The target was an HTH domain-containing protein from Halorubrum, or possibly one domain of it. The site addressed by the antibody Fv spanned helices, strands and loops, and combined hydrophobic side chains with acidic and basic ones.

Target sequence: MSDTRQNFLTVLTSIAVWTEEQRRGFTVSELAEHTYGVSERTVRRCVRDLQQDGFVKKREDGLYYPLMTIQPSIFHP

Starting Fv: VH: QVQLQQSGAELVKPGASVKLSCTPSGFTLNVFFLQWVKQRPEQGLEWIGRIAPRFGDIKYDPKFQGKATITADTSSNTAYLQLSSLTSEDTAVYYCASPNLLNYNLIALAYWGQGTTVTVSS VL: DIEMTQSPSSLGVSVGEKVTMSCKSSQNLRGSTYGKNFLAWYQQKPGQSPKLLIYWTDYRESGVPDRFTGTGSGTDFTLTISSVKAEDLAVYYCQQSSNGLLTFGAGTKLELK

Predicted starting complex, target first:
Amino acid sequence: MSDTRQNFLTVLTSIAVWTEEQRRGFTVSELAEHTYGVSERTVRRCVRDLQQDGFVKKREDGLYYPLMTIQPSIFHP
Amino acid sequence: QVQLQQSGAELVKPGASVKLSCTPSGFTLNVFFLQWVKQRPEQGLEWIGRIAPRFGDIKYDPKFQGKATITADTSSNTAYLQLSSLTSEDTAVYYCASPNLLNYNLIALAYWGQGTTVTVSS
Amino acid sequence: DIEMTQSPSSLGVSVGEKVTMSCKSSQNLRGSTYGKNFLAWYQQKPGQSPKLLIYWTDYRESGVPDRFTGTGSGTDFTLTISSVKAEDLAVYYCQQSSNGLLTFGAGTKLELK
């Protein structure tokens, strides 16, 4: 698996964890601080691309929100 | 096992409206994009639109704006596709579908309903 | 607006034959941040719902036999069946996503000779 794809999957996991734990949107800086092993530049790029593809939306409060949930627990009730 | 259960076949007259339903089992609507796809007899797949029920965010293919209305009712765990002003061009099988977010498959439709046949008879 | 062009529209094959079918987009598909382009392949047998085969250009969905292989990048994508079985008779669709909009190709119909 390329480092690019691994970084992207790590960022997606961080978004999922943030959504569960914080129950609010995130800034790129906040997400990056909680994304182990991935630079803030890479996190910013991933969030930008997710926003462009319609998976994440920046709201009027300045925070990013996922438009879908990425939660392994959905399939392990 | 995730499954998408769709409502039964519809036989309708031109000019009427119809409302189709899609009910997931094994998960709640708040967690997925729910997509609608049209397939005319012996023809290809056409994406209609999707809803992200968590925030009520909806996108449509421009060809279906004004024809299709996508909604969801999280209390009944059901998504709906309403088709208005029906013509013979609306005769098709309509599928609901969703991605499998657990394997980070954001763009591909891993789960498909059985399809609902709508027949517009003149 | 991205167009997806599949070729050939239909293809006659014998059991055991290697089959290759093409999917081309009118624009480069996004995927550099994701490591691969967001392109999927589906199989639809008569009277059935579509079934996901391949996502992210070359990842096989769980339960899909390894005779199915996706390749490609940018604008040119290929689905290969290394040794066709009778159960592979179906229509195959490619699908992309861009700016939250999904587009399917018109399909390639696989038939036995």

All structures were modelled, and every statement about binding rests on a computed assessment of the interface, not on measurement. Heavy- and light-chain residues carry the prefixes H: and L: and are numbered sequentially along each chain; target residues have no prefix. Each step mutated the best design so far, called the reference, and was compared with it.

## Step 1: H:Asp57

H:Asp57→Phe replaced a CDR-H2 residue that formed a salt bridge with Lys57 and lay against Leu67. It was predicted to impair binding severely and was discarded. The variant could not be placed reliably on the target, perhaps because phenylalanine offered Lys57 no compensating charge.

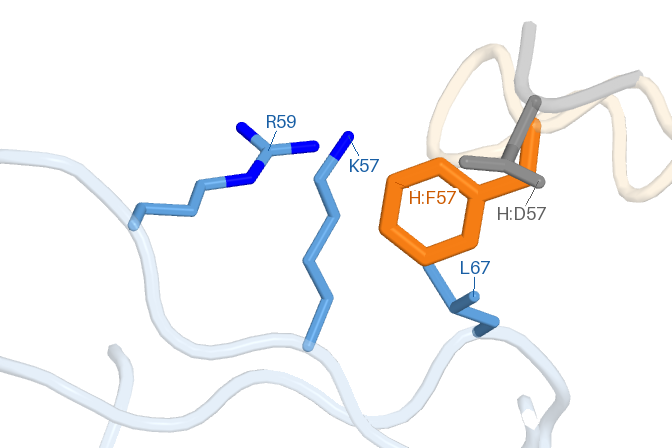
H:Asp57→Phe overlaid on the reference pose, with the old side chain gray, the new one orange, and target residues Lys57, Arg59 and Leu67 blue. Each close-up shows one of several predicted models, with close polar atoms joined by dashes; the text follows the consensus of the predictions, so the two can differ.

## Step 2: H:Ala52

H:Ala52→Tyr enlarged a CDR-H2 side chain resting on Leu67. Affinity was expected to fall sharply, so alanine stayed. No dependable complex emerged; the space beside Leu67 may have been too small for a ring.

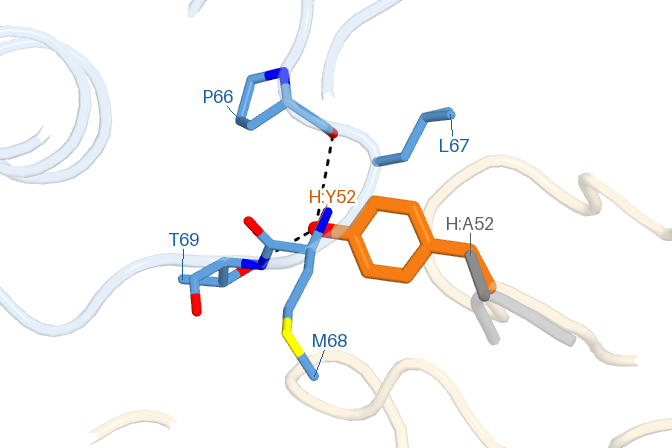
H:Ala52→Tyr beside Pro66, Leu67, Met68 and Thr69.

## Step 3: H:Leu102 and L:Asp58

In H:Leu102→Gly/L:Asp58→Pro, the CDR-H3 leucine had contacted Pro72 and the CDR-L2 aspartate had grazed Arg5. The pair was predicted to be strongly deleterious and was dropped. Its binding mode was uncertain, and either glycine's flexibility or proline's rigidity could have disturbed a loop.

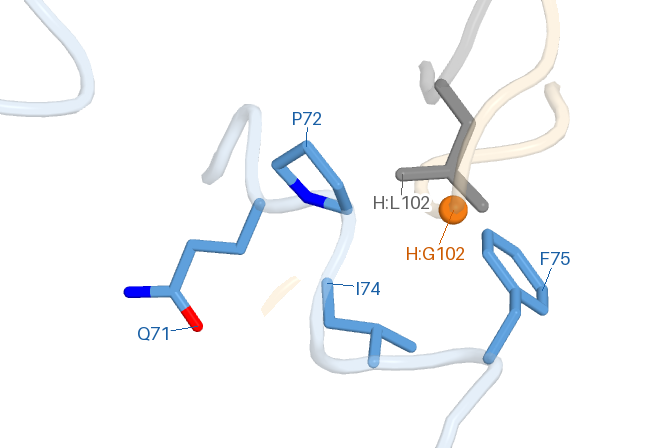
H:Leu102→Gly overlaid on the reference pose near Gln71, Pro72, Ile74 and Phe75.

## Step 4: H:Asn100 and H:Leu102

H:Asn100→Arg/H:Leu102→Phe changed the same leucine on Pro72, along with an asparagine that had no stable target contact. This was expected to hurt binding, and the reference stood. Added bulk or charge in CDR-H3 may have been responsible, but the model was too uncertain to assign contacts.

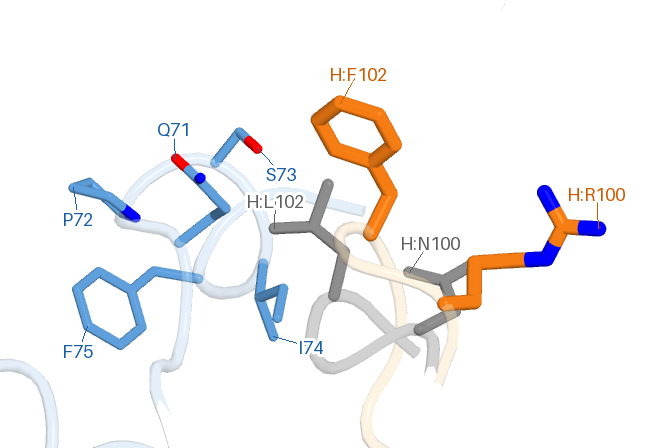
H:Asn100→Arg/H:Leu102→Phe with target residues Gln71 to Phe75.

## Step 5: H:Val31 and L:Gly100

H:Val31→Ile/L:Gly100→Leu enlarged a CDR-H1 residue touching Thr69 and a CDR-L3 residue just within reach of Gln52 and Asp53. A large predicted loss of affinity excluded the pair. Without a reliable complex, neither mutation could be singled out.

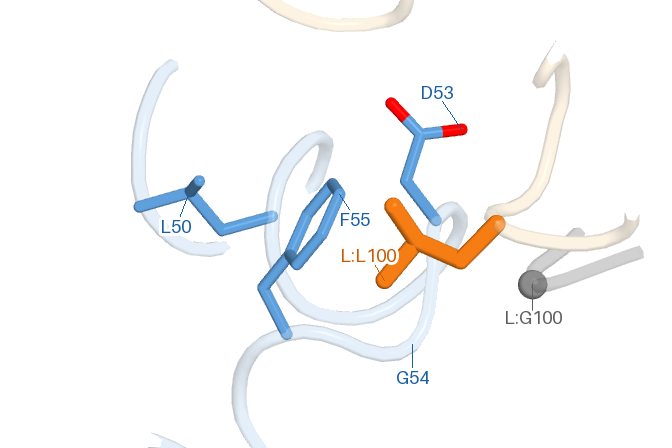
L:Gly100→Leu overlaid on the reference pose near Leu50, Asp53, Gly54 and Phe55.

## Step 6: H:Leu102

H:Leu102→Ser put a small polar residue in place of the leucine on Pro72. It was predicted to improve binding and became the reference. Serine only brushed Gln71 and Ile74, so new contacts did not explain the gain. The leucine's contact appeared dispensable, and serine may have better suited a partly exposed position.

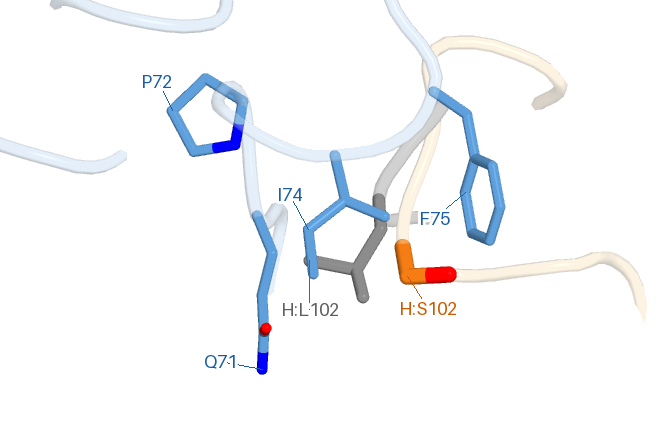
H:Leu102→Ser near Gln71, Pro72, Ile74 and Phe75.

## Step 7: H:Phe55 and L:Lys36

H:Phe55→His/L:Lys36→Gly altered a CDR-H2 ring lying against Arg59, Tyr65 and Leu67, and a CDR-L1 lysine marginally touching Arg5. Together they were expected to enhance affinity, and both were carried forward.

Histidine kept the Leu67 contact and hydrogen-bonded to Arg59 and the Pro66 backbone, while H:Arg54 gave up its contacts with Pro66 and Leu67. The new glycine barely reached Arg5, but the neighbouring L:Gly35 backbone now bonded to it. L:Phe38 also gained contact with Phe8, and H:Tyr104 with Ser73. The benefit could have come from the polar ring, from removing a positive charge near Arg5, or from both.

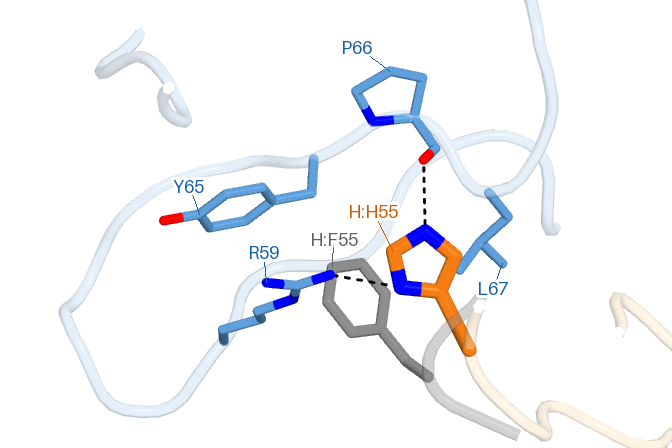
H:Phe55→His among Arg59, Tyr65, Pro66 and Leu67.

## Step 8: H:Asp57 and L:Tyr34

H:Asp57→Trp/L:Tyr34→Phe replaced the salt-bridge partner of Lys57 and a CDR-L1 tyrosine that touched Phe8 and Leu50 and hydrogen-bonded to Asp53 and the Asp49 backbone. The pair was predicted to impair binding greatly and was rejected. No trustworthy placement was found, plausibly because polar anchors were removed from two parts of the interface.

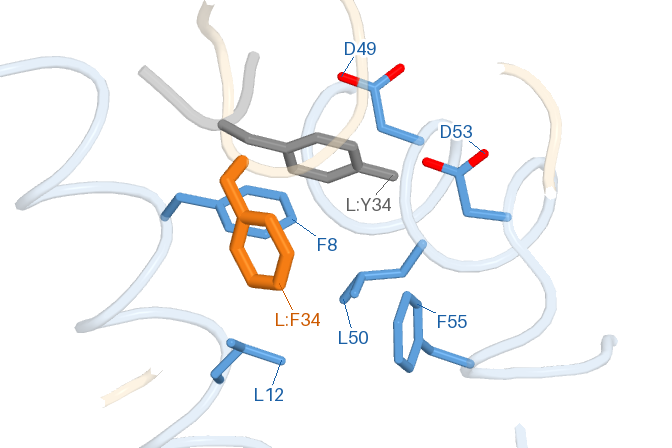
L:Tyr34→Phe with Phe8, Asp49, Leu50 and Asp53.

## Step 9: L:Phe38 and L:Trp56

Before L:Phe38→Gln/L:Trp56→Tyr, the phenylalanine contacted Phe8 and Phe55, while the CDR-L2 tryptophan covered Arg5, Phe8 and Leu9 and bonded to Arg5 through its backbone. The mutations were expected to reduce affinity and were not kept. Glutamine merely skimmed Asp53, as tyrosine did Arg5 and Phe8, and the backbone bond between H:Val31 and Thr69 disappeared. Poorer aromatic packing around Phe8 was a likely cause.

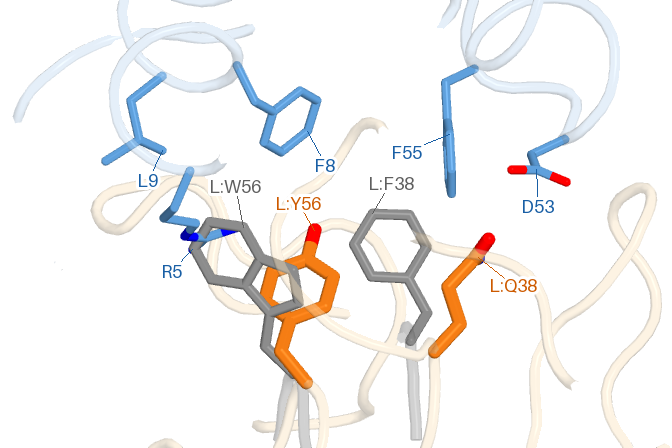
L:Phe38→Gln/L:Trp56→Tyr facing Arg5, Phe8, Leu9, Asp53 and Phe55.

## Step 10: L:Gly36 and L:Tyr55

L:Gly36→Asp/L:Tyr55→Ile changed the glycine near Arg5 and a framework tyrosine that grazed Phe75. Binding was expected to suffer badly, leaving the reference unchanged. Neither new residue held a target contact, and H:Tyr104 lost Pro72 and Ser73, although L:Thr33 gained a backbone bond to Asp49. Such peripheral changes explained the large effect poorly; altered loop shape or support may have contributed.

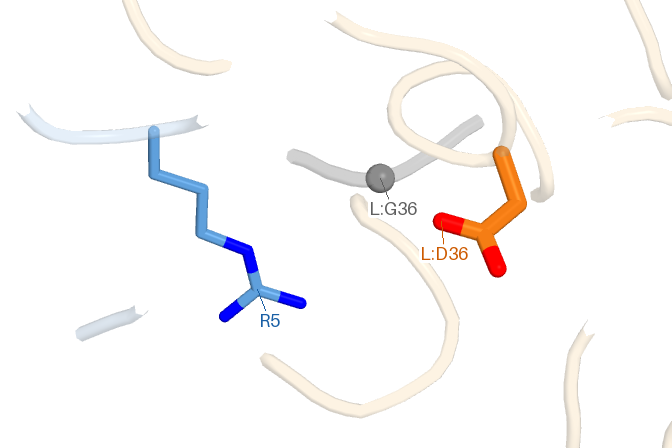
L:Gly36→Asp shown with Arg5.

## Step 11: H:Phe33 and L:Gly100

H:Phe33→Ile/L:Gly100→Arg replaced a CDR-H1 ring set against Phe55, Leu67 and Met68, and the glycine near Gln52 and Asp53. Predicted to be highly deleterious, the pair was set aside. The complex was poorly defined, so lost aromatic packing could not be separated from the arginine's bulk and charge.

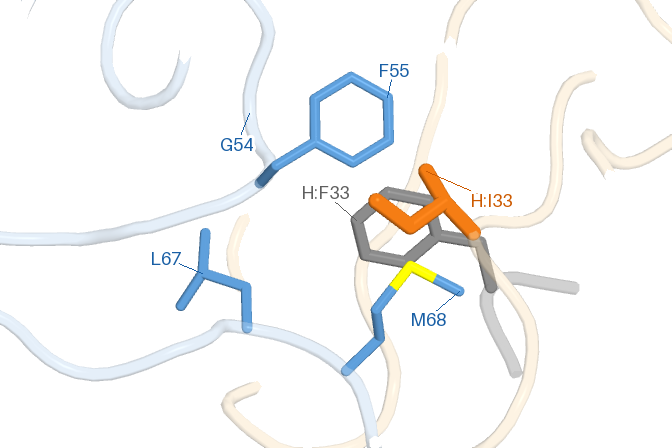
H:Phe33→Ile beside Gly54, Phe55, Leu67 and Met68.

## Step 12: L:Ser98

L:Ser98→Ile changed a CDR-L3 residue in faint contact with Asp53. It was predicted to impair binding, and serine was retained. Isoleucine touched Asp53 just as lightly, but backbone bonds from H:Val31 to Thr69 and from L:Trp56 to Arg5 were lost, suggesting an indirect shift in how the Fv sat.

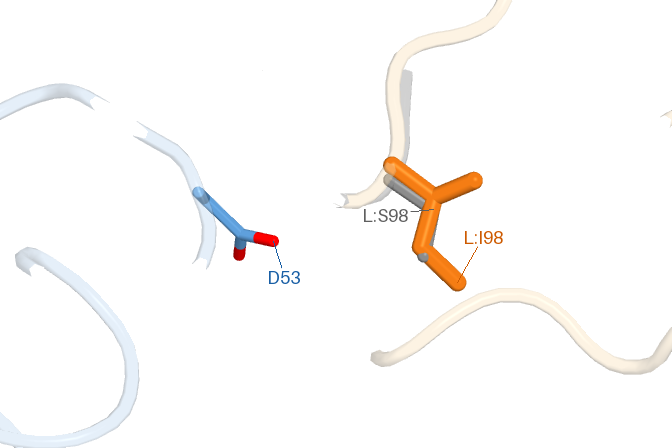
L:Ser98→Ile near Asp53.

## Step 13: H:Ile107 and L:Thr33

H:Ile107→Ala/L:Thr33→Ser trimmed a CDR-H3 residue on Phe55 and a CDR-L1 residue that touched Arg45 and Cys46 and hydrogen-bonded to Asp49. The combination was predicted to be beneficial and became the reference. Alanine still reached Phe55, and serine kept Cys46 and the Asp49 bond. H:His55 gained contact with Tyr65, whereas H:Arg50 lost its bond to the Gly54 backbone. Smaller side chains may have eased the fit, though neither was tested alone.

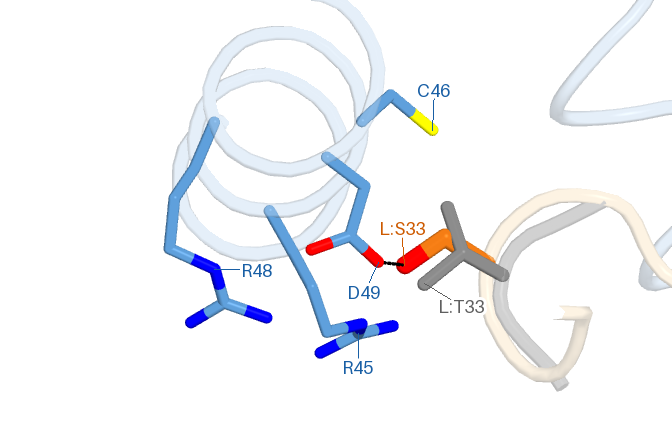
L:Thr33→Ser alongside Arg45, Cys46, Arg48 and Asp49.

## Step 14: L:Tyr34

L:Tyr34→Phe, now made alone, removed the hydroxyl from the tyrosine bonded to Asp53 and the Asp49 backbone. It was expected to reduce affinity drastically and was rejected. The ring still met Phe8, Asp49 and Asp53, but both hydrogen bonds and the Leu50 contact were gone. New bonds from L:Ser33 to Arg45 and L:Asn99 to Gln52 did not compensate, implying that the hydroxyl was a central anchor.

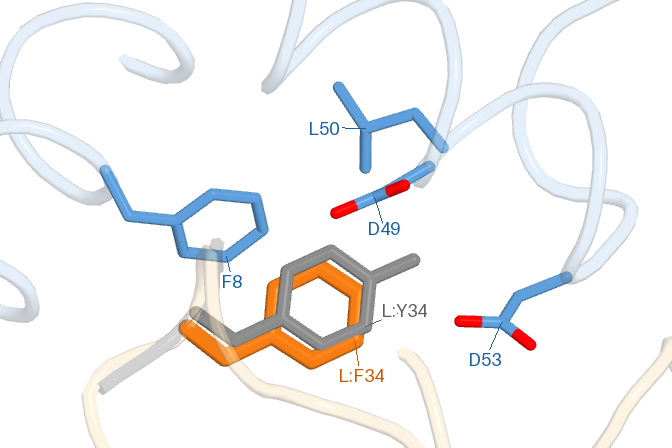
L:Tyr34→Phe amid Phe8, Asp49, Leu50 and Asp53.

## Step 15: L:Gly100

L:Gly100→Ile added a side chain where glycine by now shared a backbone hydrogen bond with Asp53. It was predicted to be neutral and was not adopted. That bond persisted, and bonds gained from H:Arg50 to Gly54 and H:Leu101 to Gln71 brought no net benefit. This tolerance of bulk cast some suspicion on the heavy-chain mutations of steps 5 and 11, although the substitutions and backgrounds differed.

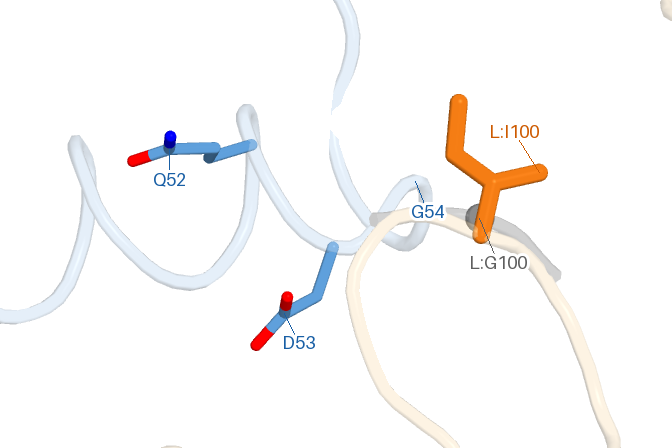
L:Gly100→Ile next to Gln52, Asp53 and Gly54.

## Step 16: H:Arg50 and H:Asp57

H:Arg50→Tyr/H:Asp57→Phe replaced an arginine lightly touching Gly54 and Leu67 and the aspartate paired with Lys57. The change was expected to hurt binding and was not retained. Both rings contacted Leu67, and phenylalanine also lay against Lys57 and Arg59. The added packing apparently did not make up for the salt bridge, consistent with steps 1 and 8.

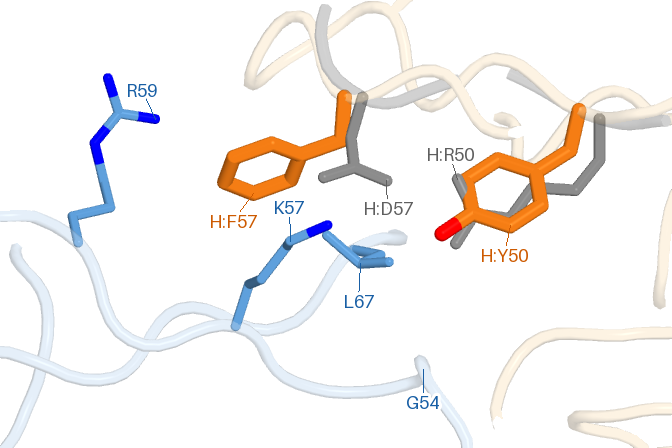
H:Arg50→Tyr/H:Asp57→Phe with Gly54, Lys57, Arg59 and Leu67.

## The resulting design

The best design was that of step 13, carrying H:Phe55→His/H:Leu102→Ser/H:Ile107→Ala/L:Thr33→Ser/L:Lys36→Gly. It was predicted to bind far better than the starting Fv, with a confidently modelled interface.

Final Fv: VH: QVQLQQSGAELVKPGASVKLSCTPSGFTLNVFFLQWVKQRPEQGLEWIGRIAPRHGDIKYDPKFQGKATITADTSSNTAYLQLSSLTSEDTAVYYCASPNLSNYNLAALAYWGQGTTVTVSS VL: DIEMTQSPSSLGVSVGEKVTMSCKSSQNLRGSSYGGNFLAWYQQKPGQSPKLLIYWTDYRESGVPDRFTGTGSGTDFTLTISSVKAEDLAVYYCQQSSNGLLTFGAGTKLELK

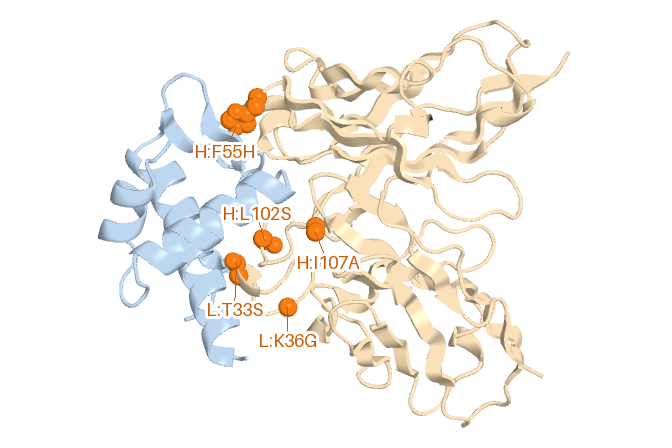
The final complex, with the target pale blue, the binder pale orange and the mutated side chains as orange spheres.

The predictions favored hydrophobic packing framed by specific polar partners. In the light chain, this meant tyrosine at L:34, with its hydroxyl serving Asp49 and Asp53, and the aromatics L:Phe38 and L:Trp56 around Phe8. In the heavy chain, it meant a small residue at H:52 against Leu67, an acid at H:57 opposite Lys57, and probably a ring at H:33 over Phe55 and Met68. H:Tyr104, H:Leu106 and L:Arg30 also carried the modelled interface but were never varied.

Around these anchors, the predictions favored smaller side chains: serine at H:102 and, on evidence from paired mutations only, a hydrogen-bonding histidine at H:55, glycine at L:36, alanine at H:107 and serine at L:33. They disfavored removing the L:Tyr34 hydroxyl, trading the H:Asp57 charge for an aromatic ring, and adding bulk at H:52 or L:98.